A leucine on one of the target's helices lay in the middle of the binding site, with small alanines beside it and charged residues around the rim. The target was a phage integrase N-terminal SAM-like domain-containing protein from Actinomycetes. All structures and binding outcomes described here were computed, not measured.

Target sequence: METILLAPSASLPVEDRLHLAIAAYLARYKDLSRKHAATDLRAFVSWCQERGLQPLQAQRPHIELYVRWMQEQARYKPSTVSRRLSVVIGFFRTCVIDGVLEHSPADYVRRPHVPPESPTLA

Starting minibinder, 94 residues: SRRARRKFRRLARRAGLDDDQFDVFLDAFPGLVDLVDVARRLDRSDVDFVRRLARRGATQEDVARALERRLGRYGRRYVLYFFLFIFLFLRRNQ

Computed backbone of the complex, before any changes:
Amino acid sequence: METILLAPSASLPVEDRLHLAIAAYLARYKDLSRKHAATDLRAFVSWCQERGLQPLQAQRPHIELYVRWMQEQARYKPSTVSRRLSVVIGFFRTCVIDGVLEHSPADYVRRPHVPPESPTLA
Amino acid sequence: SRRARRKFRRLARRAGLDDDQFDVFLDAFPGLVDLVDVARRLDRSDVDFVRRLARRGATQEDVARALERRLGRYGRRYVLYFFLFIFLFLRRNQ
Repeated sequence: METILLAPSASLPVEDRLHLAIAAYLARYKDLSRKHAATDLRAFVSWCQERGLQPLQAQRPHIELYVRWMQEQARYKPSTVSRRLSVVIGFFRTCVIDGVLEHSPADYVRRPHVPPESPTLA
Repeated sequence: SRRARRKFRRLARRAGLDDDQFDVFLDAFPGLVDLVDVARRLDRSDVDFVRRLARRGATQEDVARALERRLGRYGRRYVLYFFLFIFLFLRRNQ
């Protein structure tokens, strides 16, 4: 008997848990939207991995740090920061719906403001 | 293998997944299509079994356990993940 025939509970190998959760999330999108969502989600996953953080173990402060990093280090436009945060929020909500997580760490993360127009003074 | 890929695609279609959604799973777990001997033993009744679990409100843990009992030694890891993926889809679309 191989060990994989034992009851694989909610404690799937960490990487397989993540990949299945990502696949379940991306399956909601079609065509170009899926590519955009995958790109945005991969950016978050890479950010976590570079810091030794498992994405499914992220807490609210980690997500807040990701937002700050996008603003201050990556220097993304506010609209890009907002869009990438939205993908992260959606991913964690899907994880709760799918029973992968009990609670979303992104539920109360404050969204950055997206200015409605450019500054008129230099 | 093409034969295994065709078989798993048919099973996904039985669940109501389109080919793009099946390809999302394959991108994550490409080794599924190497399981030719397992694919040959699967059929639509396995999808119907998962559908019944989804209709009954089974948890993901319950489904994994039930699939292991049903499939026995043919319950290879990627096959279990494939049916869990189907289960999550079916649960959302009930």

Each round made replacements in the binder and compared the result with the baseline, meaning the best design up to that point.

## Round 1: F29L + L88H

Binder F29, in a loop, rested against target H19 and L20, while binder L88, in helix 7, touched target D98. In silico, F29L + L88H sharply lowered affinity, and the pair was discarded. No reliable bound arrangement emerged, so there were no new contacts to interpret. Shrinking one hydrophobic side chain and making another polar could both have contributed.

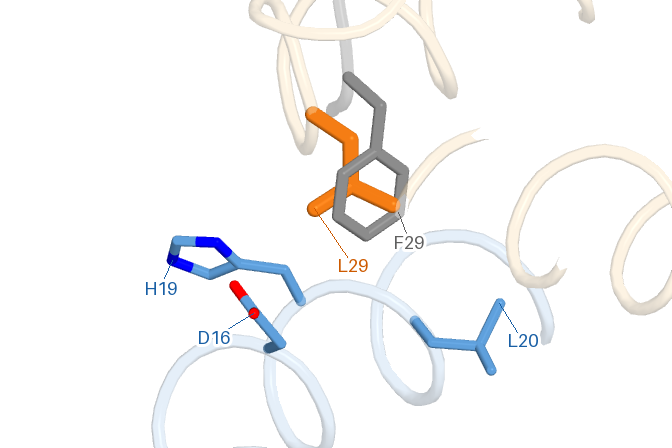
F29L near target D16, H19 and L20, with the old side chain gray, the new one orange and target residues blue. In every panel, a dashed line is a polar contact in that particular model; a bond that most other predictions lack is treated as absent in the text.

## Round 2: V24W + E68L

Binder V24, in helix 2, lay against target A23 and R34, and binder E68, in helix 6, against target L6, A7 and P8. Predicted affinity after V24W + E68L was greatly reduced, so the baseline stood.

The tryptophan touched target A23, L26, A27 and R34 and hydrogen-bonded to the A23 backbone, while the leucine only grazed target A10. Binder R91 lost its hydrogen bond to target I97. The bulky ring may have strained the fit despite its added contacts, but neither replacement was tested alone.

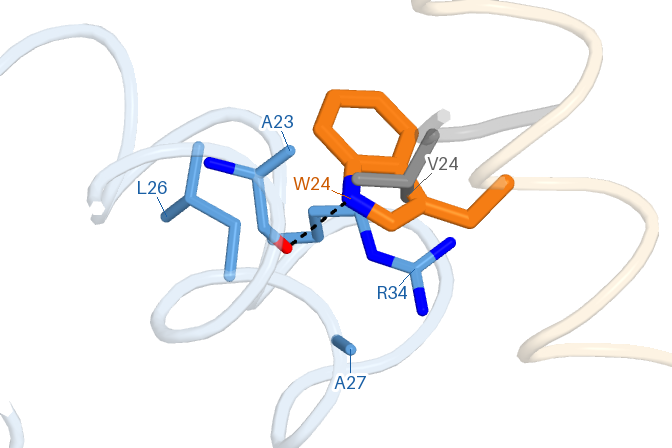
V24W beside target A23, L26, A27 and R34.

## Round 3: R14L + F89M

Neither binder R14, in helix 1, nor F89, in helix 7, had a lasting contact with the target. Applied to the baseline, R14L + F89M favored predicted binding, and both were carried forward.

Binder L14 still made no steady contact, but M89 settled against target A24 and A27. Target A27 also gained a contact with binder V24 and lost a hydrogen bond from binder Q21. Flexible methionine may have suited the alanine surface better than a rigid ring, although the gain could be credited only to the pair.

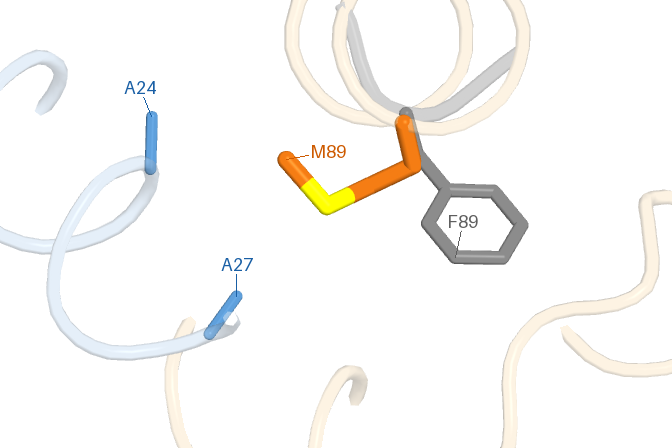
F89M beside target A24 and A27.

## Round 4: Q21Y

Binder Q21, in helix 2, now only brushed target A27. In silico, Q21Y lowered affinity and was set aside. The tyrosine leaned on target A27, but binder F85 lost its contact with target A24. Making room for a ring here may have disturbed more useful packing nearby.

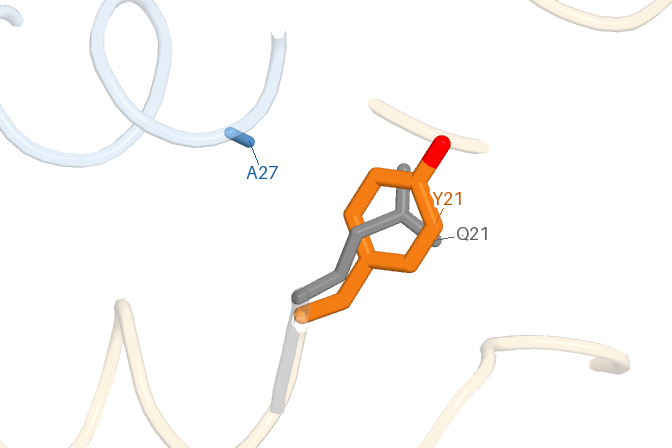
Q21Y beside target A27.

## Round 5: Y81L

Binder Y81, in helix 7, touched target L12 and D16 and hydrogen-bonded to the latter. Predicted affinity after Y81L improved, and the leucine joined the baseline.

It gave up the hydrogen bond but kept both neighbors and reached target L20, which binder L88 now touched too. Closer hydrophobic packing probably outweighed the lost bond. An exposed hydrogen bond is often worth little, because water can satisfy both partners.

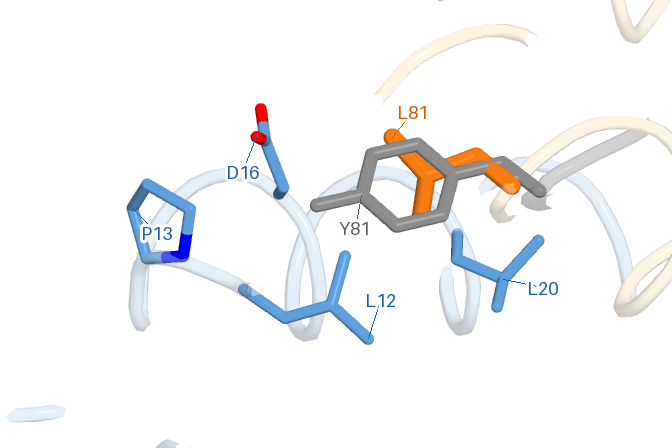
Y81L among target L12, P13, D16 and L20.

## Round 6: F29L

The ring of binder F29 now lay against target D16, H19 and L20. Applied to the baseline, F29L disfavored predicted binding and was dropped. The leucine retained only target H19, suggesting that it was too small to span the surface the ring had covered.

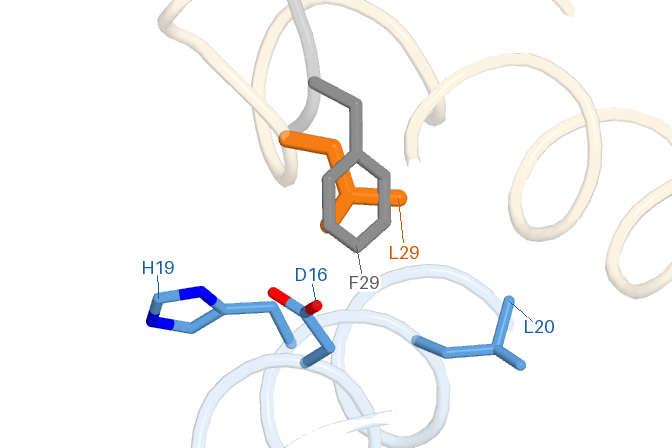
F29L near target D16, H19 and L20.

## Round 7: D20E

Binder D20, in helix 2, made glancing contact with target K30 and R34. In silico, D20E left affinity about the same and was not kept. The longer side chain formed a salt bridge with target R34 but also approached the negative charge of target D31, so attraction and repulsion may have cancelled.

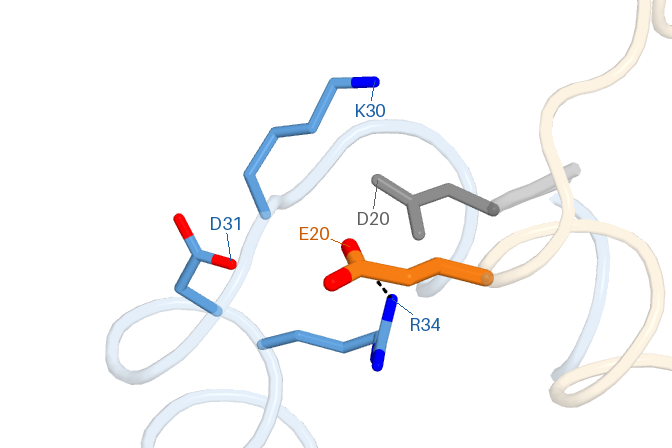
D20E near target K30, D31 and R34.

## Round 8: Q60F

Binder Q60, in helix 6, skimmed target L6, L20, D98, G99 and V100. Predicted affinity after Q60F was essentially unchanged, and glutamine stayed. The ring pressed against target L12 and L20, and binder D20 paired with target R34, but binder R91 stopped resting on target D98. These changes may have offset one another.

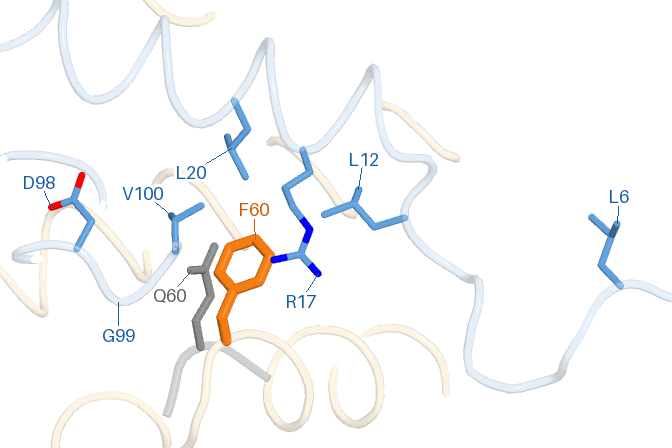
Q60F with nearby target residues, including L12, L20 and D98.

## Round 9: F29M

Binder F29 still reached from its loop to target D16, H19 and L20. Applied to the baseline, F29M disfavored modelled binding and was rejected.

Methionine held on to target H19 and L20, and binder A28 picked up target A23. Reaching target L20 was therefore not enough. Since leucine had also fared worse, the broad, flat shape of phenylalanine probably mattered.

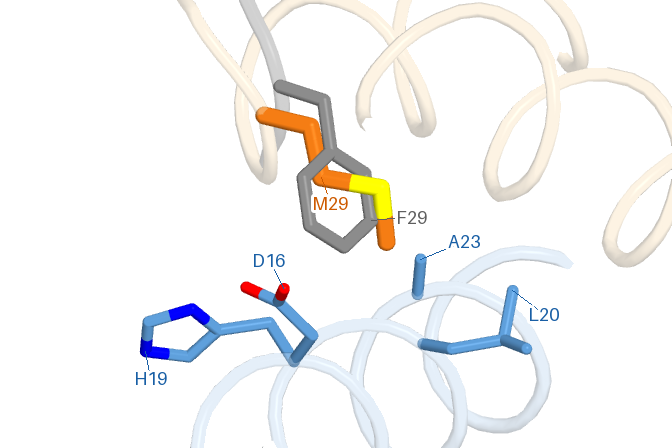
F29M near target D16, H19, L20 and A23.

## Round 10: Q21F + L80Y

Binder Q21 lightly touched target A27, and binder L80, in helix 7, sat against target L12. In silico, Q21F + L80Y lowered affinity by a wide margin, and neither was retained.

Neither ring found a steady contact, and the binder shifted on the target. Binder D20 gained a salt bridge to target R34, but binder L81, F85 and L88 lost target L12, A27 and D98, respectively. The added bulk may have unseated helix 7, though the responsible ring could not be singled out.

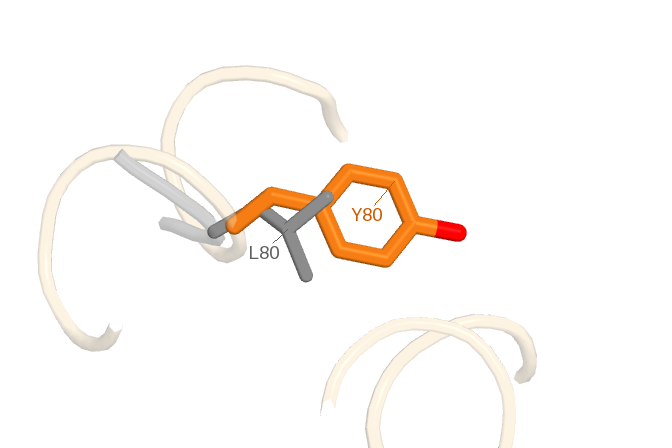
L80Y, with the old binder laid onto the new pose and no target residue near enough to draw.

## Round 11: R91Q

Binder R91, in helix 7, lay along target D98 and hydrogen-bonded to its backbone. Predicted affinity after R91Q was about the same, so arginine remained. Glutamine made no lasting contact, which suggested that the arginine's interactions had contributed little.

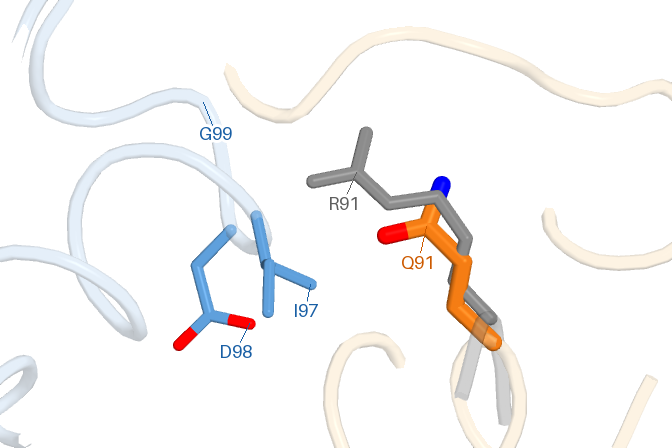
R91Q near target I97, D98 and G99.

## Round 12: L88I

Binder L88, in helix 7, touched target L20 and D98. Applied to the baseline, L88I favored predicted binding and was adopted.

Isoleucine kept those contacts and added target A24. Elsewhere, binder D20 formed a salt bridge with target R34, and binder Q60 hydrogen-bonded to the backbone of target D98, against which binder R91 no longer packed. The two side chains are the same size, so branching closer to the backbone probably gave a better fit.

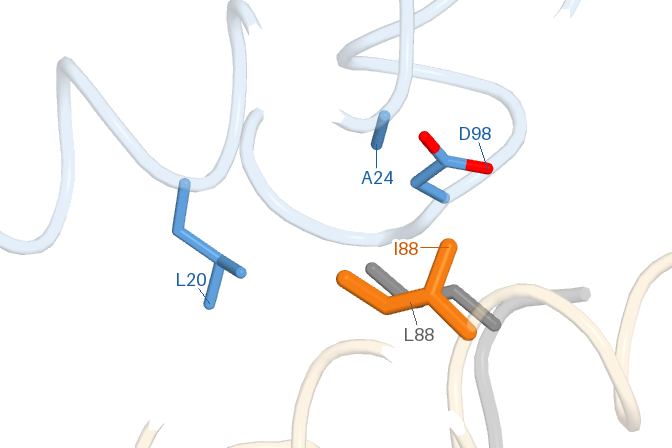
L88I among target L20, A24 and D98.

## Round 13: M89H

Binder M89 covered target A24 and A27. In silico, M89H made no appreciable difference to affinity, and methionine stayed.

Histidine had no stable contact, but others appeared, including a hydrogen bond from binder Q21 to the backbone of target A27. Either these compensated, or the methionine's packing mattered less than round 3 had suggested.

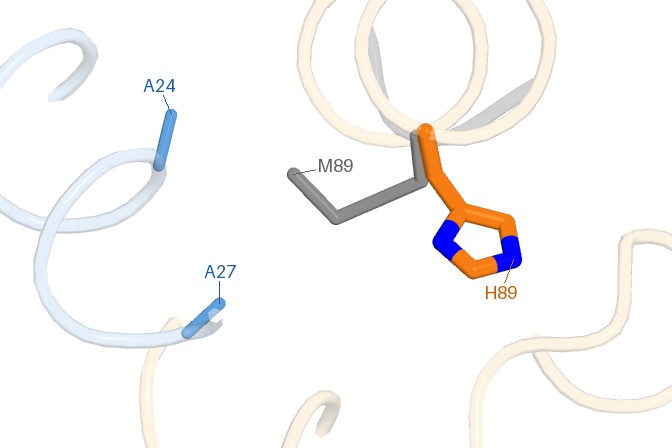
M89H beside target A24 and A27.

## Round 14: E68R + M89H

Binder E68 by now only grazed target S9, while binder M89 rested on target A24 and A27. Predicted affinity after E68R + M89H was effectively unchanged, and the baseline held.

The arginine hydrogen-bonded to target S11, the histidine again found no steady partner, and binder D20 lost its salt bridge to target R34. As M89H alone had been neutral, the arginine seemed to add little overall.

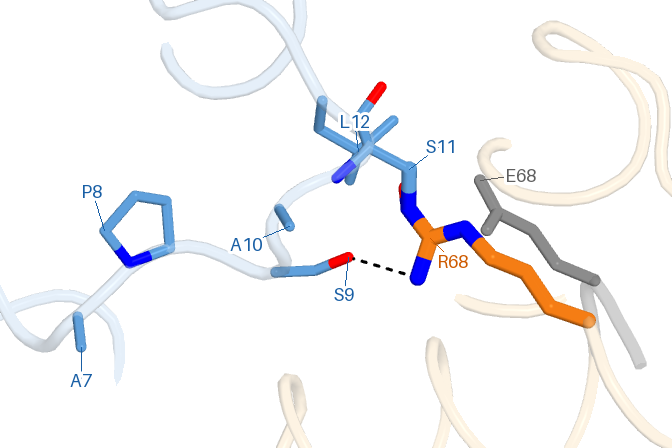
E68R beside the target stretch from A7 to L12.

## Round 15: F29L + E68V

In this baseline, binder F29 contacted target H19 and L20, and binder E68 brushed target S9. Applied together, F29L + E68V disfavored predicted binding and were discarded.

The leucine again reached only target H19, and the valine had no steady contact. Binder A28 gained target A23, while binder F85 lost target A24. Removing the ring was the likelier cause, given round 6.

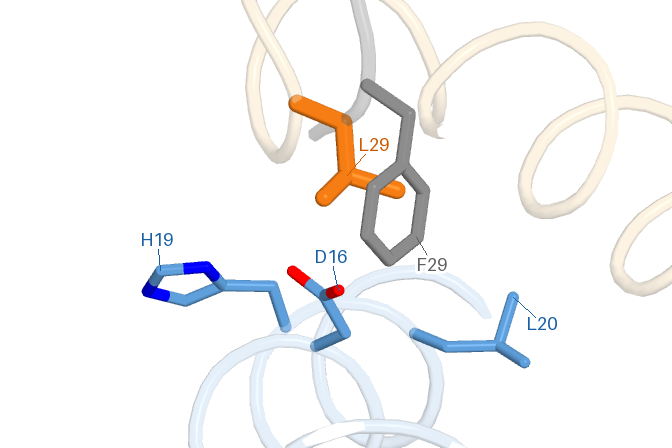
F29L beside target D16, H19 and L20.

## Round 16: E68Y

Binder E68, with its faint contact to target S9, was next replaced alone. In silico, E68Y left affinity roughly where it was and was not adopted. The tyrosine lay along target L5, L6 and A7 and hydrogen-bonded to the backbone of L5 and L6. This stretch near the target's N-terminus may be too mobile to reward contact.

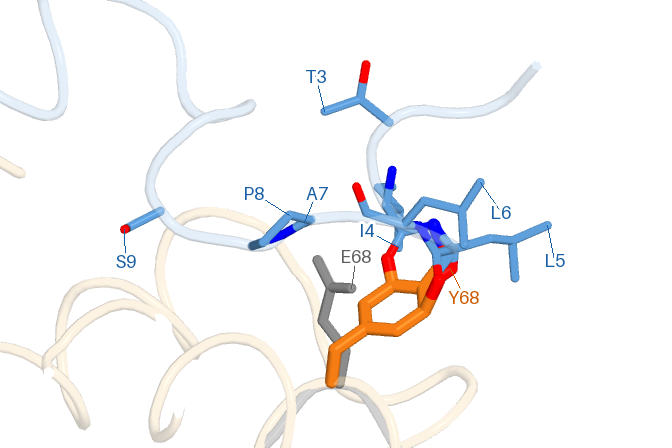
E68Y beside the target stretch from T3 to S9.

## Round 17: R76M

Binder R76 sat in a loop, with no persistent target contact. Predicted affinity after R76M was much the same, and arginine was retained. Methionine did not engage the target either, as might be expected outside the interface.

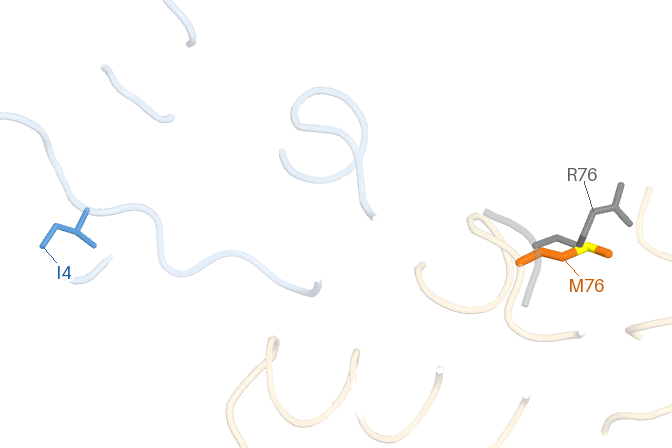
R76M near target I4.

## Round 18: L81Y

Binder L81 touched target L12, D16 and L20, and L81Y restored the starting residue. Applied to the baseline, it disfavored predicted binding, so leucine stayed.

The hydrogen bond to target D16 returned, but binder positions 81 and 88 both lost target L20, and binder R77 no longer packed against target D16. This mirrored round 5 and supported the inference that enclosing target L20 was worth more than the bond.

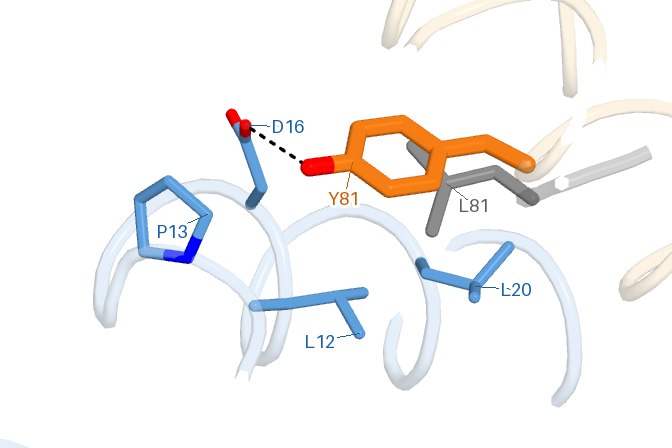
L81Y among target L12, P13, D16 and L20.

## The final design

The best design came from round 12 and carried R14L + Y81L + L88I + F89M. Its predicted binding was far better than the starting design's, and its interface was modelled with confidence.

Final sequence: SRRARRKFRRLARLAGLDDDQFDVFLDAFPGLVDLVDVARRLDRSDVDFVRRLARRGATQEDVARALERRLGRYGRRYVLLFFLFIFIMLRRNQ

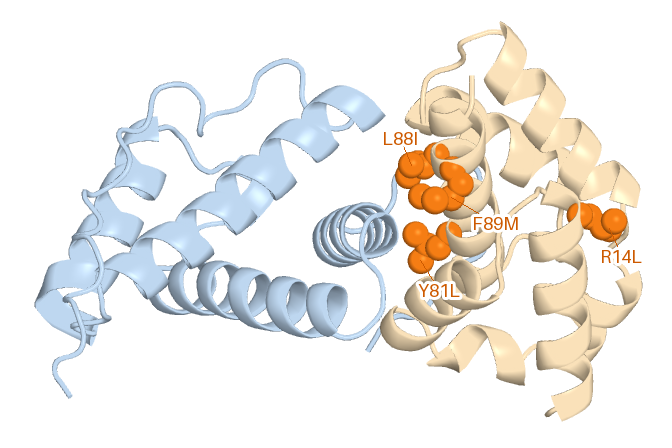
The final complex, with the target pale blue, the binder pale orange and side chains that differ from the start as orange spheres.

## What this target wanted

The predictions favored closely fitted hydrophobic side chains around target L20 and across A23, A24 and A27. Binder helix 7 supplied most of them through L81, L84, F85, I88 and M89, joined from outside that helix by V24 and F29. The clearest preferences were leucine over tyrosine at 81, isoleucine over leucine at 88, and phenylalanine over leucine or methionine at 29. Position 89 tolerated histidine, while 84 and 85 were never varied.

At the rim, binder D18, D20, R77 and R92 formed modelled salt bridges with target K30, R34, D16 and D98, respectively, though no round established their individual worth. Replacements at binder 20, 60, 68, 76 and 91, when made alone, changed little.

The predictions argued against removing the ring at binder 29 or placing tyrosine at 21 or 81. They also counselled caution with large aromatics at 24 and 80, which were tried only in pairs. Overall, they favored a snug fit over the target's leucine and alanines above extra contacts at the edges.